# A nanobody against a Desulfacinum receiver domain

The target is a response regulator receiver domain-containing protein from Desulfacinum.

Target sequence: MRWIYVVDDSPLFVNRVREVVDEFPDAALLGMSNNLKDAWMEIREWKPDIVVVDLQLGEESGLVLLHRIKKELPDMRVIMTTGSLFPQYRKQCLQAGADGFVSKGGDPAQELVQALRACMKG

Starting nanobody, numbered sequentially along the chain: QVQLVESGGGLVQAGGSLRLSCAASRSISNILFMGWYRQAPGKQRELVADISVFGITRYADSVKGRFTIARDNAKNTAYLQMNSLKPEDTAVYYCNANRRGPRREELWGQGTQVTVSS

Modelled complex:
């Protein structure tokens, strides 16, 4: 059983993540937040297995959370998501240590399934 | 040693309601999920419903819209409201909890019988 935490300020996308996670018999959605402060506090306390992090959380960058997780919780898997169409974000996130990347502009459900499968096989 | 105390259950006519409760000892902390599984004679144990510490719920398709799970984190207690009961809901219902400790631990109740007569 893998426990998943979502950091995103879009209720529609969070519901999409819940729907995708429900298709995995060995995964469960633990919780969610819409800002970096609450996310970091809850992630550090409850230690999910996989975190799905929006690159753009209002005026904040999800890369801050990615860097923090990889420094302090290196076994935790991080999937970055973005609504941006700029392809350089994928390279930037993966170079920063992201375990997966999902574009919201394409088929985000299919991309999220693939990213989750890759993280759960590790 | 009993770590989960279950209550509720019993015999009810089809269309009736029951409420199950499950309390973890106050000495048990860091419970990420609480919920119920059920096992009917000759069948495998299946998830009925669970709820995370943050209030995220899951339901088996067969109970969606009829059952409601809730949790009181301060009391370490979960509640399963079962409405519109059907004979196929007849099973032993087991409380389950998953906690974070030095290592992850899964806790089980002793089970309570729910019997729905036609």
């Amino acid at each position: 059983m893998r426990w998943i935490y979502v950091v995103d300020d879009s209720p529609l996308f969070v519901n999409r993540v819940r729907e995708v996670v429900d298709e995995f018999p060995d995964a469960a959605l633990l919780g969610m937040s819409n800002n970096l402060k609450d996310a970091w506090m809850e992630i550090r306390e409850w230690k999910p297995d996989i975190v799905v992090v929006d690159l753009q959380l209002g005026e904040e960058s999800g890369l801050v959370l990615l860097h923090r997780i990889k420094k302090e919780l290196p076994d935790m898997r991080v999937i970055m998501t973005t609504g941006s169409l700029f392809p350089q974000y994928r390279k930037q996130c993966l170079q920063a240590g992201a375990d997966g990347f999902v574009s919201k502009g394409g088929d985000p459900a299919q991309e999220l399934v693939q990213a989750l499968r890759a993280c759960m096989k590790g | 040693q009993v770590q989960l105390v279950e209550s509720g259950g019993g015999l009810v006519q089809a269309g009736g309601s029951l409420r199950l409760s499950c309390a973890a000892s106050r000495s048990i902390s860091n419970i990420l999920f609480m919920g119920w599984y059920r096992q009917a004679p000759g069948k495998q144990r299946e998830l009925v419903a669970d709820i995370s510490v943050f209030g995220i719920t899951r339901y088996a398709d067969s109970v969606k819209g009829r059952f409601t799970i809730a949790r009181d984190n301060a009391k370490n207690t979960a509640y399963l409201q079962m409405n519109s009961l059907k004979p196929e809901d007849t099973a032993v219902y087991y409380c389950n909890a998953n906690r974070r400790g030095p290592r992850r631990e899964e806790l089980w109740g002793q089970g309570t019988q729910v019997t729905v007569s036609s």

All structures and binding effects described here are predicted by computer, and none is measured in a lab.

## CDR1 and CDR2 near target A27 and A28

Q: Step 1 makes the substitution F33→H in the binder's CDR1, where the phenylalanine rests against target W3, A28 and L30. Which binds more tightly, the variant or the reference (the best design so far, here the starting one)?

A: Neither; they are predicted to be about equivalent, so F33 stays. Histidine keeps only the W3 contact, while binder R100 gains a salt bridge to target E45, which may offset the lost packing.

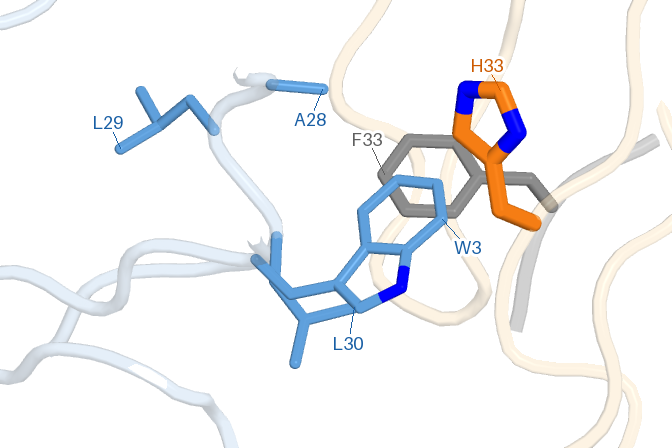
F33→H beside target W3, A28 and L30, with the old side chain gray, the new one orange and target residues blue. Throughout, dashed lines are the polar contacts of just the one model drawn; a bond that most other predictions lack is treated as absent in the text.

Q: In CDR2, R58 hydrogen-bonds to the backbone of target A27. In which direction does R58→M shift affinity?

A: Sharply downward in the prediction, with no reliable bound pose. Methionine's side chain cannot donate that hydrogen bond, a plausible cause.

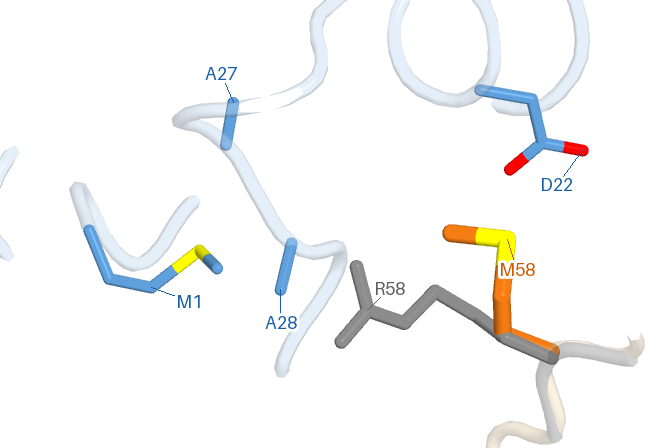
R58→M with target D22, A27 and A28.

## Across the binding loops

Q: Binder F54 lies against target Y5, L30, G31, E42 and W46, and binder I56 against target L29 and M32. In CDR3, R104 touches target W3 and forms a salt bridge with D49. Does F54→L/I56→V/R104→N improve or worsen binding?

A: It greatly worsens predicted binding, and the binder cannot be placed with confidence. All three side chains shrink together, so this step cannot single out a cause.

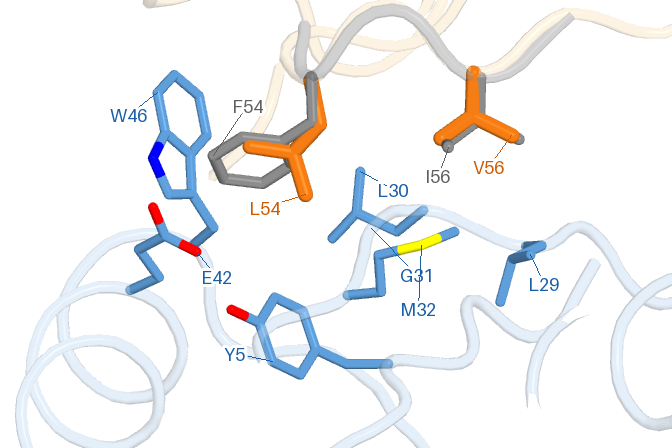
F54→L/I56→V laid onto the reference pose, near target Y5, L29, M32 and W46.

Q: Binder I31 grazes target W46, and binder F33 covers target W3, A28 and L30. Binder R100 leans on target E45 and W46 and hydrogen-bonds to the E45 backbone. Is I31→F/F33→I/R100→L likely to make the binder stickier?

A: No, it is predicted to be far less sticky, and no dependable complex emerges. Losing the ring at 33 or the hydrogen bond at 100 could matter, as could the added bulk at 31.

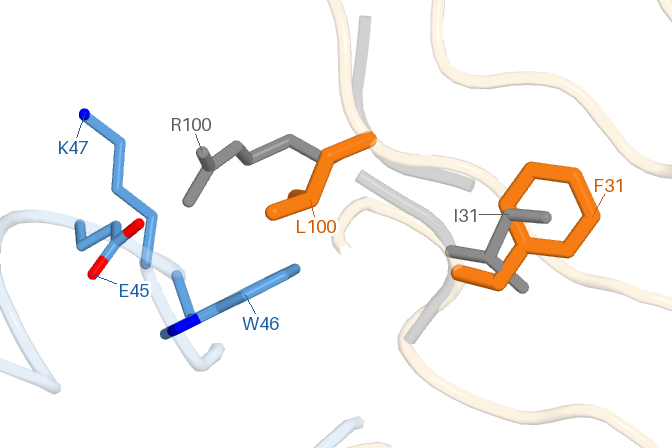
R100→L/I31→F overlaid on the reference pose, with target E45, W46 and K47.

Q: Binder L32 nestles against target W3, L30 and W46. Binder S52 touches target L30 and hydrogen-bonds to its backbone, while binder R58 bonds to that of target A27. How does L32→M/S52→N/R58→L compare with the reference?

A: Its computed affinity falls far short, and its pose is uncertain. Disturbing the hydrogen bonds to the target's backbone may be responsible, though the effects cannot be separated.

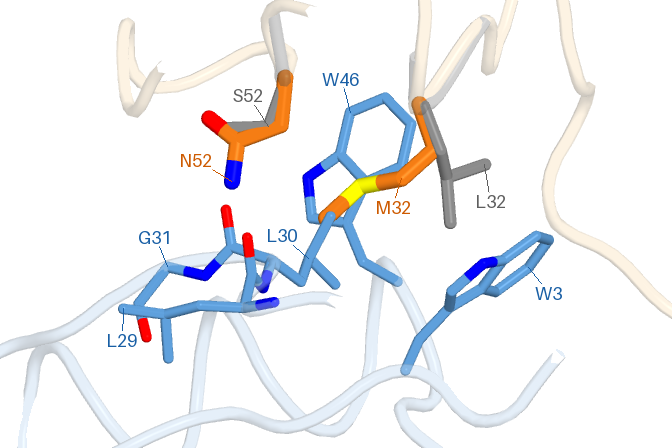
L32→M/S52→N placed on the reference pose, beside target W3, L30 and W46.

Q: Binder N30 only brushes target W46. Binder F54 sits in the patch around target Y5 and W46, and binder R100 engages target E45 and W46. Is binding enhanced by N30→L/F54→L/R100→L?

A: No, modelled binding is greatly diminished, with no trustworthy pose to explain why. F54→L and R100→L have each appeared in a losing combination before, but that isolates neither.

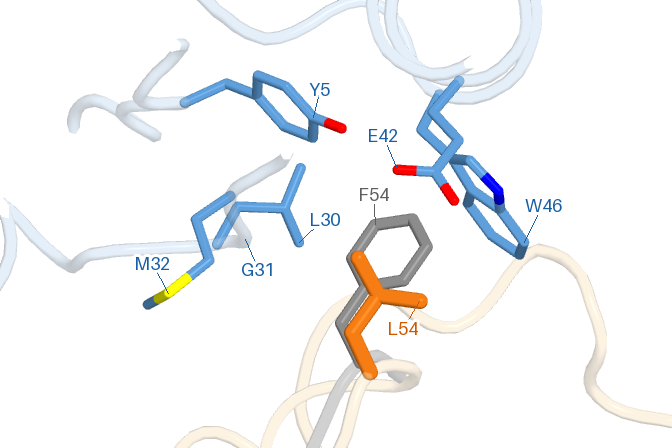
F54→L superimposed on the reference pose, among target Y5, L30, E42 and W46.

Q: R58→G removes the binder side chain that reaches the backbone of target A27. Which binds more tightly, this variant or the reference?

A: The reference does, by a wide predicted margin, and the variant finds no convincing pose. Long methionine and tiny glycine fare alike, suggesting that arginine's charged, hydrogen-bonding tip matters in this design.

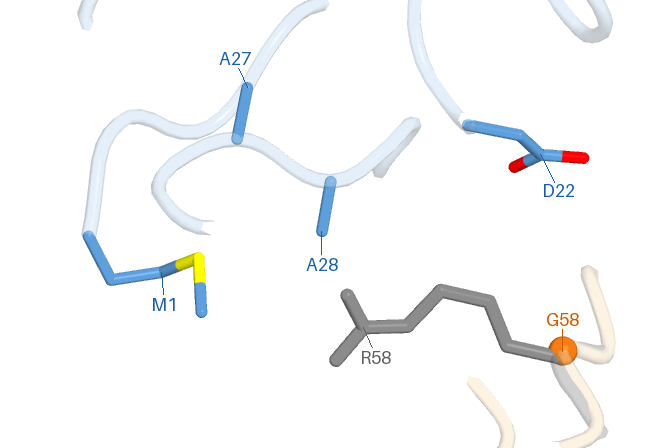
R58→G with target D22, A27 and A28.

Q: Binder L32 and F54 both press on target L30 and W46, while binder R104 meets target W3 and D49. Which way does L32→E/F54→S/R104→I move affinity?

A: Steeply downward, by prediction, leaving the binding geometry unresolved. A charge and a small polar group probably suit this greasy surface poorly, and isoleucine cannot form a salt bridge. Any of these could contribute.

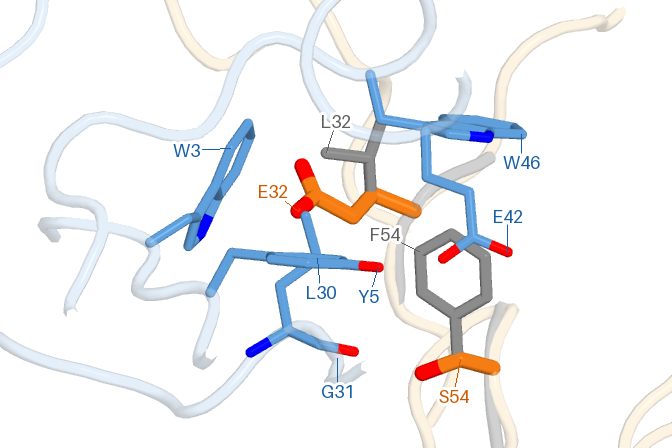
F54→S/L32→E laid onto the reference pose, near target W3, Y5, L30 and W46.

## Around the target's W3 and W46

Q: Binder R104 lies along target W3 and pairs with the negative charge of target D49. Does R104→Q improve or worsen binding?

A: Neither; it looks neutral in the model and is not carried forward. Glutamine still touches W3 but gives up the salt bridge, so that charge pair appears to add little.

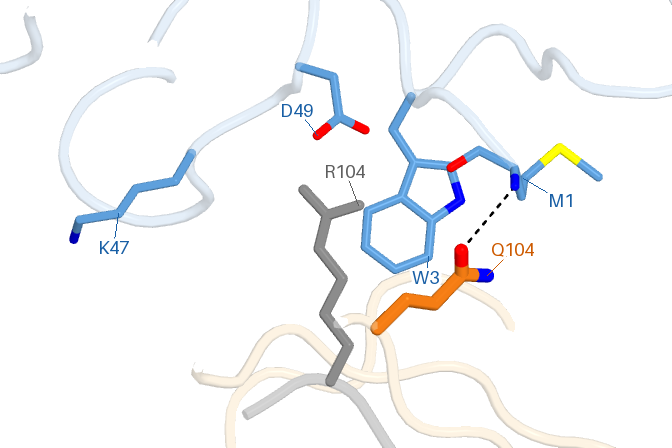
R104→Q beside target M1, W3, K47 and D49.

Q: In CDR2, V53 sits against target W46. Is V53→G likely to make the binder stickier?

A: No, it is expected to be much less sticky, with no well-defined pose. Glycine removes the nonpolar side chain that meets the tryptophan and may also loosen the loop.

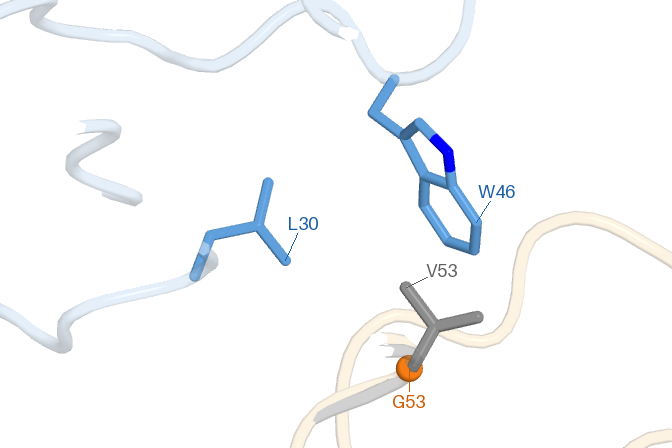
V53→G with target L30 and W46.

Q: Binder I31 skims target W46, binder S52 bonds to the backbone of target L30, and binder F54 occupies the patch around target Y5 and W46. How does I31→L/S52→W/F54→V compare with the reference?

A: It falls far short in predicted affinity and cannot be positioned reliably. Tryptophan may crowd the space where serine approaches the backbone, and valine may be too short at 54, but neither is tested alone.

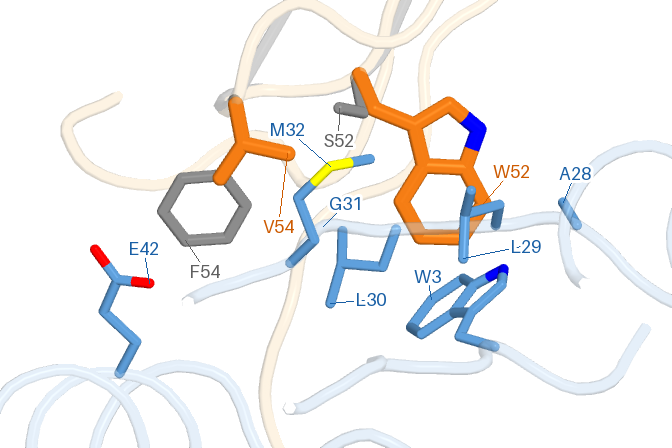
F54→V/S52→W overlaid on the reference pose, with target W3, L30, G31 and E42.

Q: F54→Y adds a hydroxyl to the binder ring that contacts target Y5, L30, G31, E42 and W46. Is binding enhanced?

A: No, predicted binding is strongly diminished. Tyrosine keeps G31, E42 and W46 and even hydrogen-bonds to W46, but loses Y5 and L30. The longer, more polar side chain probably fits less well, and the new bond does not seem to repay the lost packing.

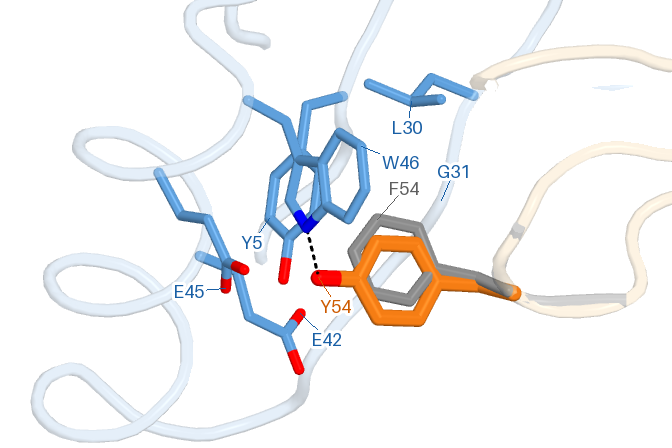
F54→Y among target Y5, L30, G31, E42 and W46.

Q: In CDR1, I31 makes only glancing contact with target W46. Which binds more tightly, the I31→T variant or the reference?

A: The reference does, according to the prediction. Threonine grazes W46 just as lightly, so the contacts do not explain the drop.

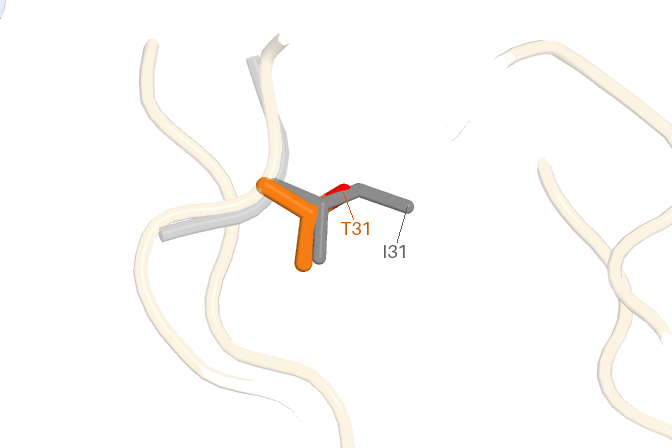
I31→T, with no target residue close enough to be drawn.

## Binder positions 33 and 54

Q: The ring of binder F33 meets target W3, A28 and L30. In which direction does F33→P shift affinity?

A: Computed affinity drops a long way, and no credible pose remains. Proline has little reach and restricts the backbone, so it may both lose packing and distort CDR1.

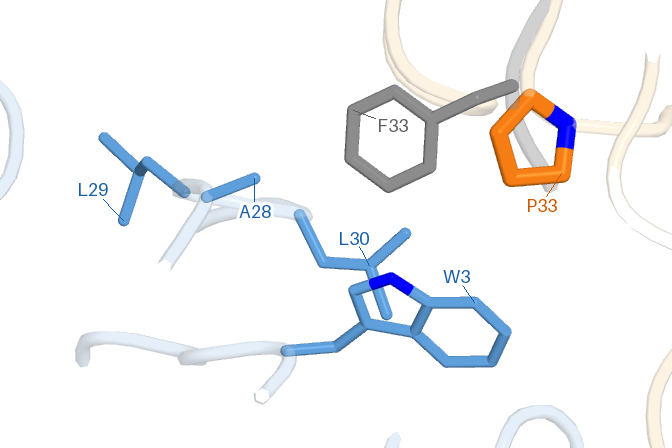
F33→P placed on the reference pose, beside target W3, A28 and L30.

Q: F33→L keeps a hydrophobic side chain where the binder meets target W3, A28 and L30. Does it improve or worsen binding?

A: It worsens predicted binding severely, again without a settled pose. Since histidine is tolerated here, shape seems to count for more than greasiness, and a branched side chain may fit awkwardly beside W3.

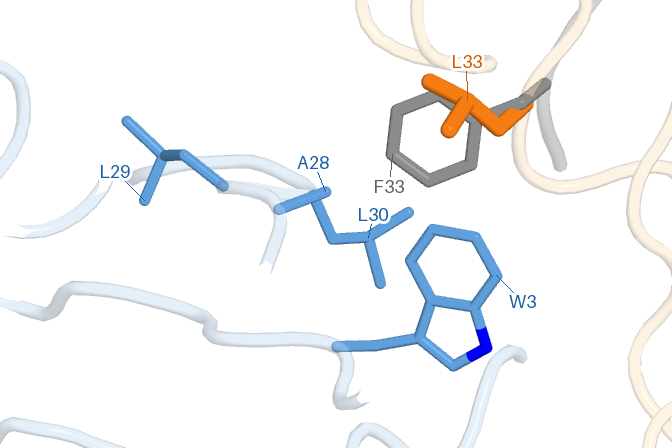
F33→L with target W3, A28 and L30.

Q: This step tries F54→L alone, replacing the binder ring that touches target Y5, L30, G31, E42 and W46. Is it likely to make the binder stickier?

A: Yes, it is predicted to be stickier, and it becomes the reference. Leucine keeps all those partners. Binder I56 now also reaches target G31, and the backbone of binder T57 hydrogen-bonds to target R18, while binder N98 eases away from target W3.

The smaller side chain may let CDR2 settle closer. The losses in steps 3 and 6 therefore seem to stem from the accompanying substitutions, or from the combinations.

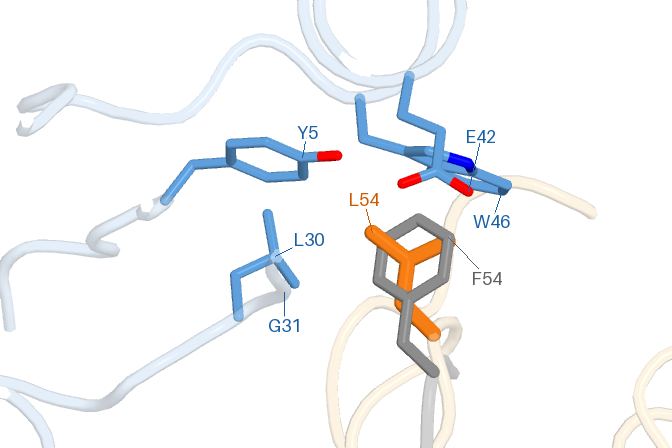
F54→L among target Y5, L30, G31, E42 and W46.

## The target's W3 patch and L29–M32 stretch

Q: In the new reference, F33 contacts target W3, A28 and L30. Binder N98 barely reaches W3, and binder R104 touches it while pairing with target D49. How does F33→M/N98→I/R104→N compare?

A: It outperforms the reference in predicted affinity and takes its place, with L54 retained. Binder M33 and I98 both rest on target W3, and binder N104 hydrogen-bonds to the backbone of target M1.

Flexible methionine and nonpolar isoleucine may cover the tryptophan well, and step 9 suggests that the salt bridge from 104 is expendable. No single substitution can take the credit.

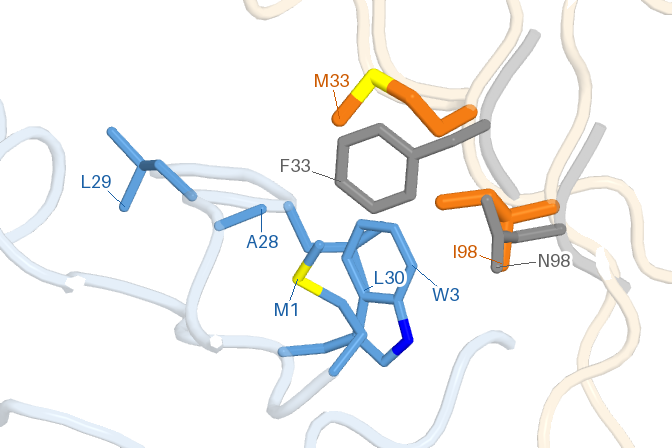
F33→M/N98→I beside target M1, W3, A28 and L30.

Q: Binder I56 lies across target L29, G31 and M32. Is binding enhanced by I56→V?

A: No, modelled binding is essentially unaltered, and I56 stays. Valine reaches the same residues, so isoleucine's extra carbon seems to contribute little.

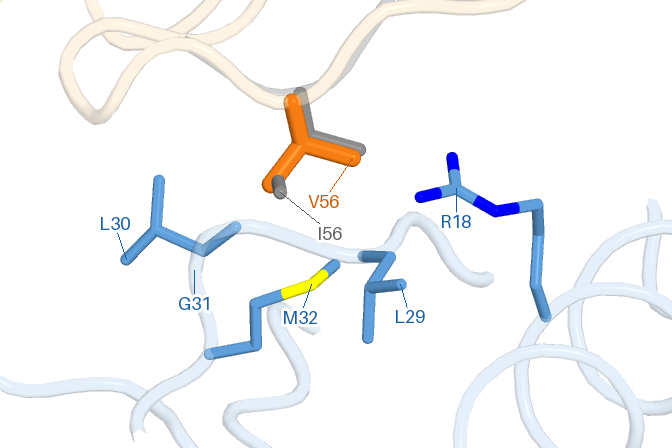
I56→V with target L29, G31 and M32.

Q: Binder L32 contacts target W3, L30 and W46, binder M33 rests on W3, and binder T57 bonds through its backbone to target R18. Which binds more tightly, L32→H/M33→I/T57→L or the reference?

A: The reference does, by a large computed margin. All three positions keep their partners, so the contacts offer no explanation. Polar histidine on a hydrophobic patch and branching at 33 are both possible causes.

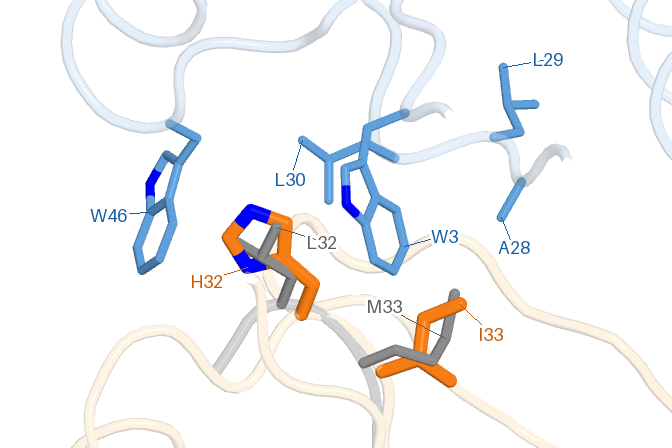
L32→H/M33→I near target W3, L30 and W46.

## The whole interface

The best design comes from step 17 and carries F33→M/F54→L/N98→I/R104→N. It is predicted to bind far better than the starting nanobody, with a confidently modelled interface.

Final sequence: QVQLVESGGGLVQAGGSLRLSCAASRSISNILMMGWYRQAPGKQRELVADISVLGITRYADSVKGRFTIARDNAKNTAYLQMNSLKPEDTAVYYCNAIRRGPRNEELWGQGTQVTVSS

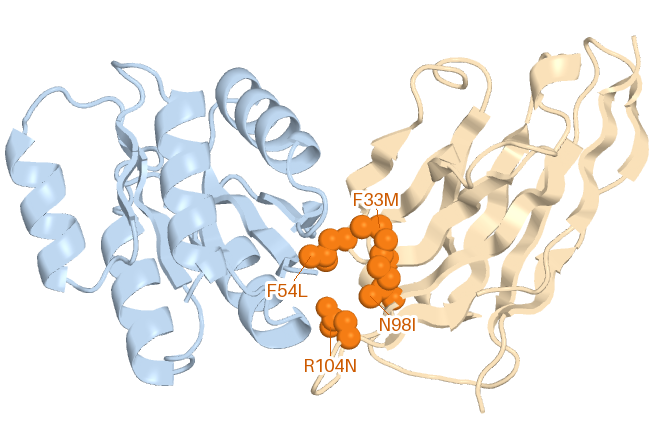
The final complex, with the target pale blue, the binder pale orange and side chains that differ from the start as orange spheres.

The predictions favor a binder that covers target W3, L30 and W46 with well-fitting nonpolar side chains. Binder L32 spans that patch, M33 and I98 meet target W3, and V53 meets target W46. At binder position 54, leucine beats phenylalanine, while at 56 isoleucine and valine serve about equally.

Around this core, the favored design makes polar contacts, several of them to the target's backbone. Binder S52 bonds to target L30, binder N104 to target M1, and the backbone of binder T57 to target R18. Binder R100 ends up against target W3, bonding to the K47 backbone and pairing with D49, though it is never tested alone. A positive charge at binder position 104 appears optional.

The predictions argue against tyrosine at binder position 54, glycine at 53, threonine at 31, and proline or leucine at 33. They also favor keeping binder R58: both lone replacements are very costly in the starting design, even though its bond to target A27 is not among the final contacts.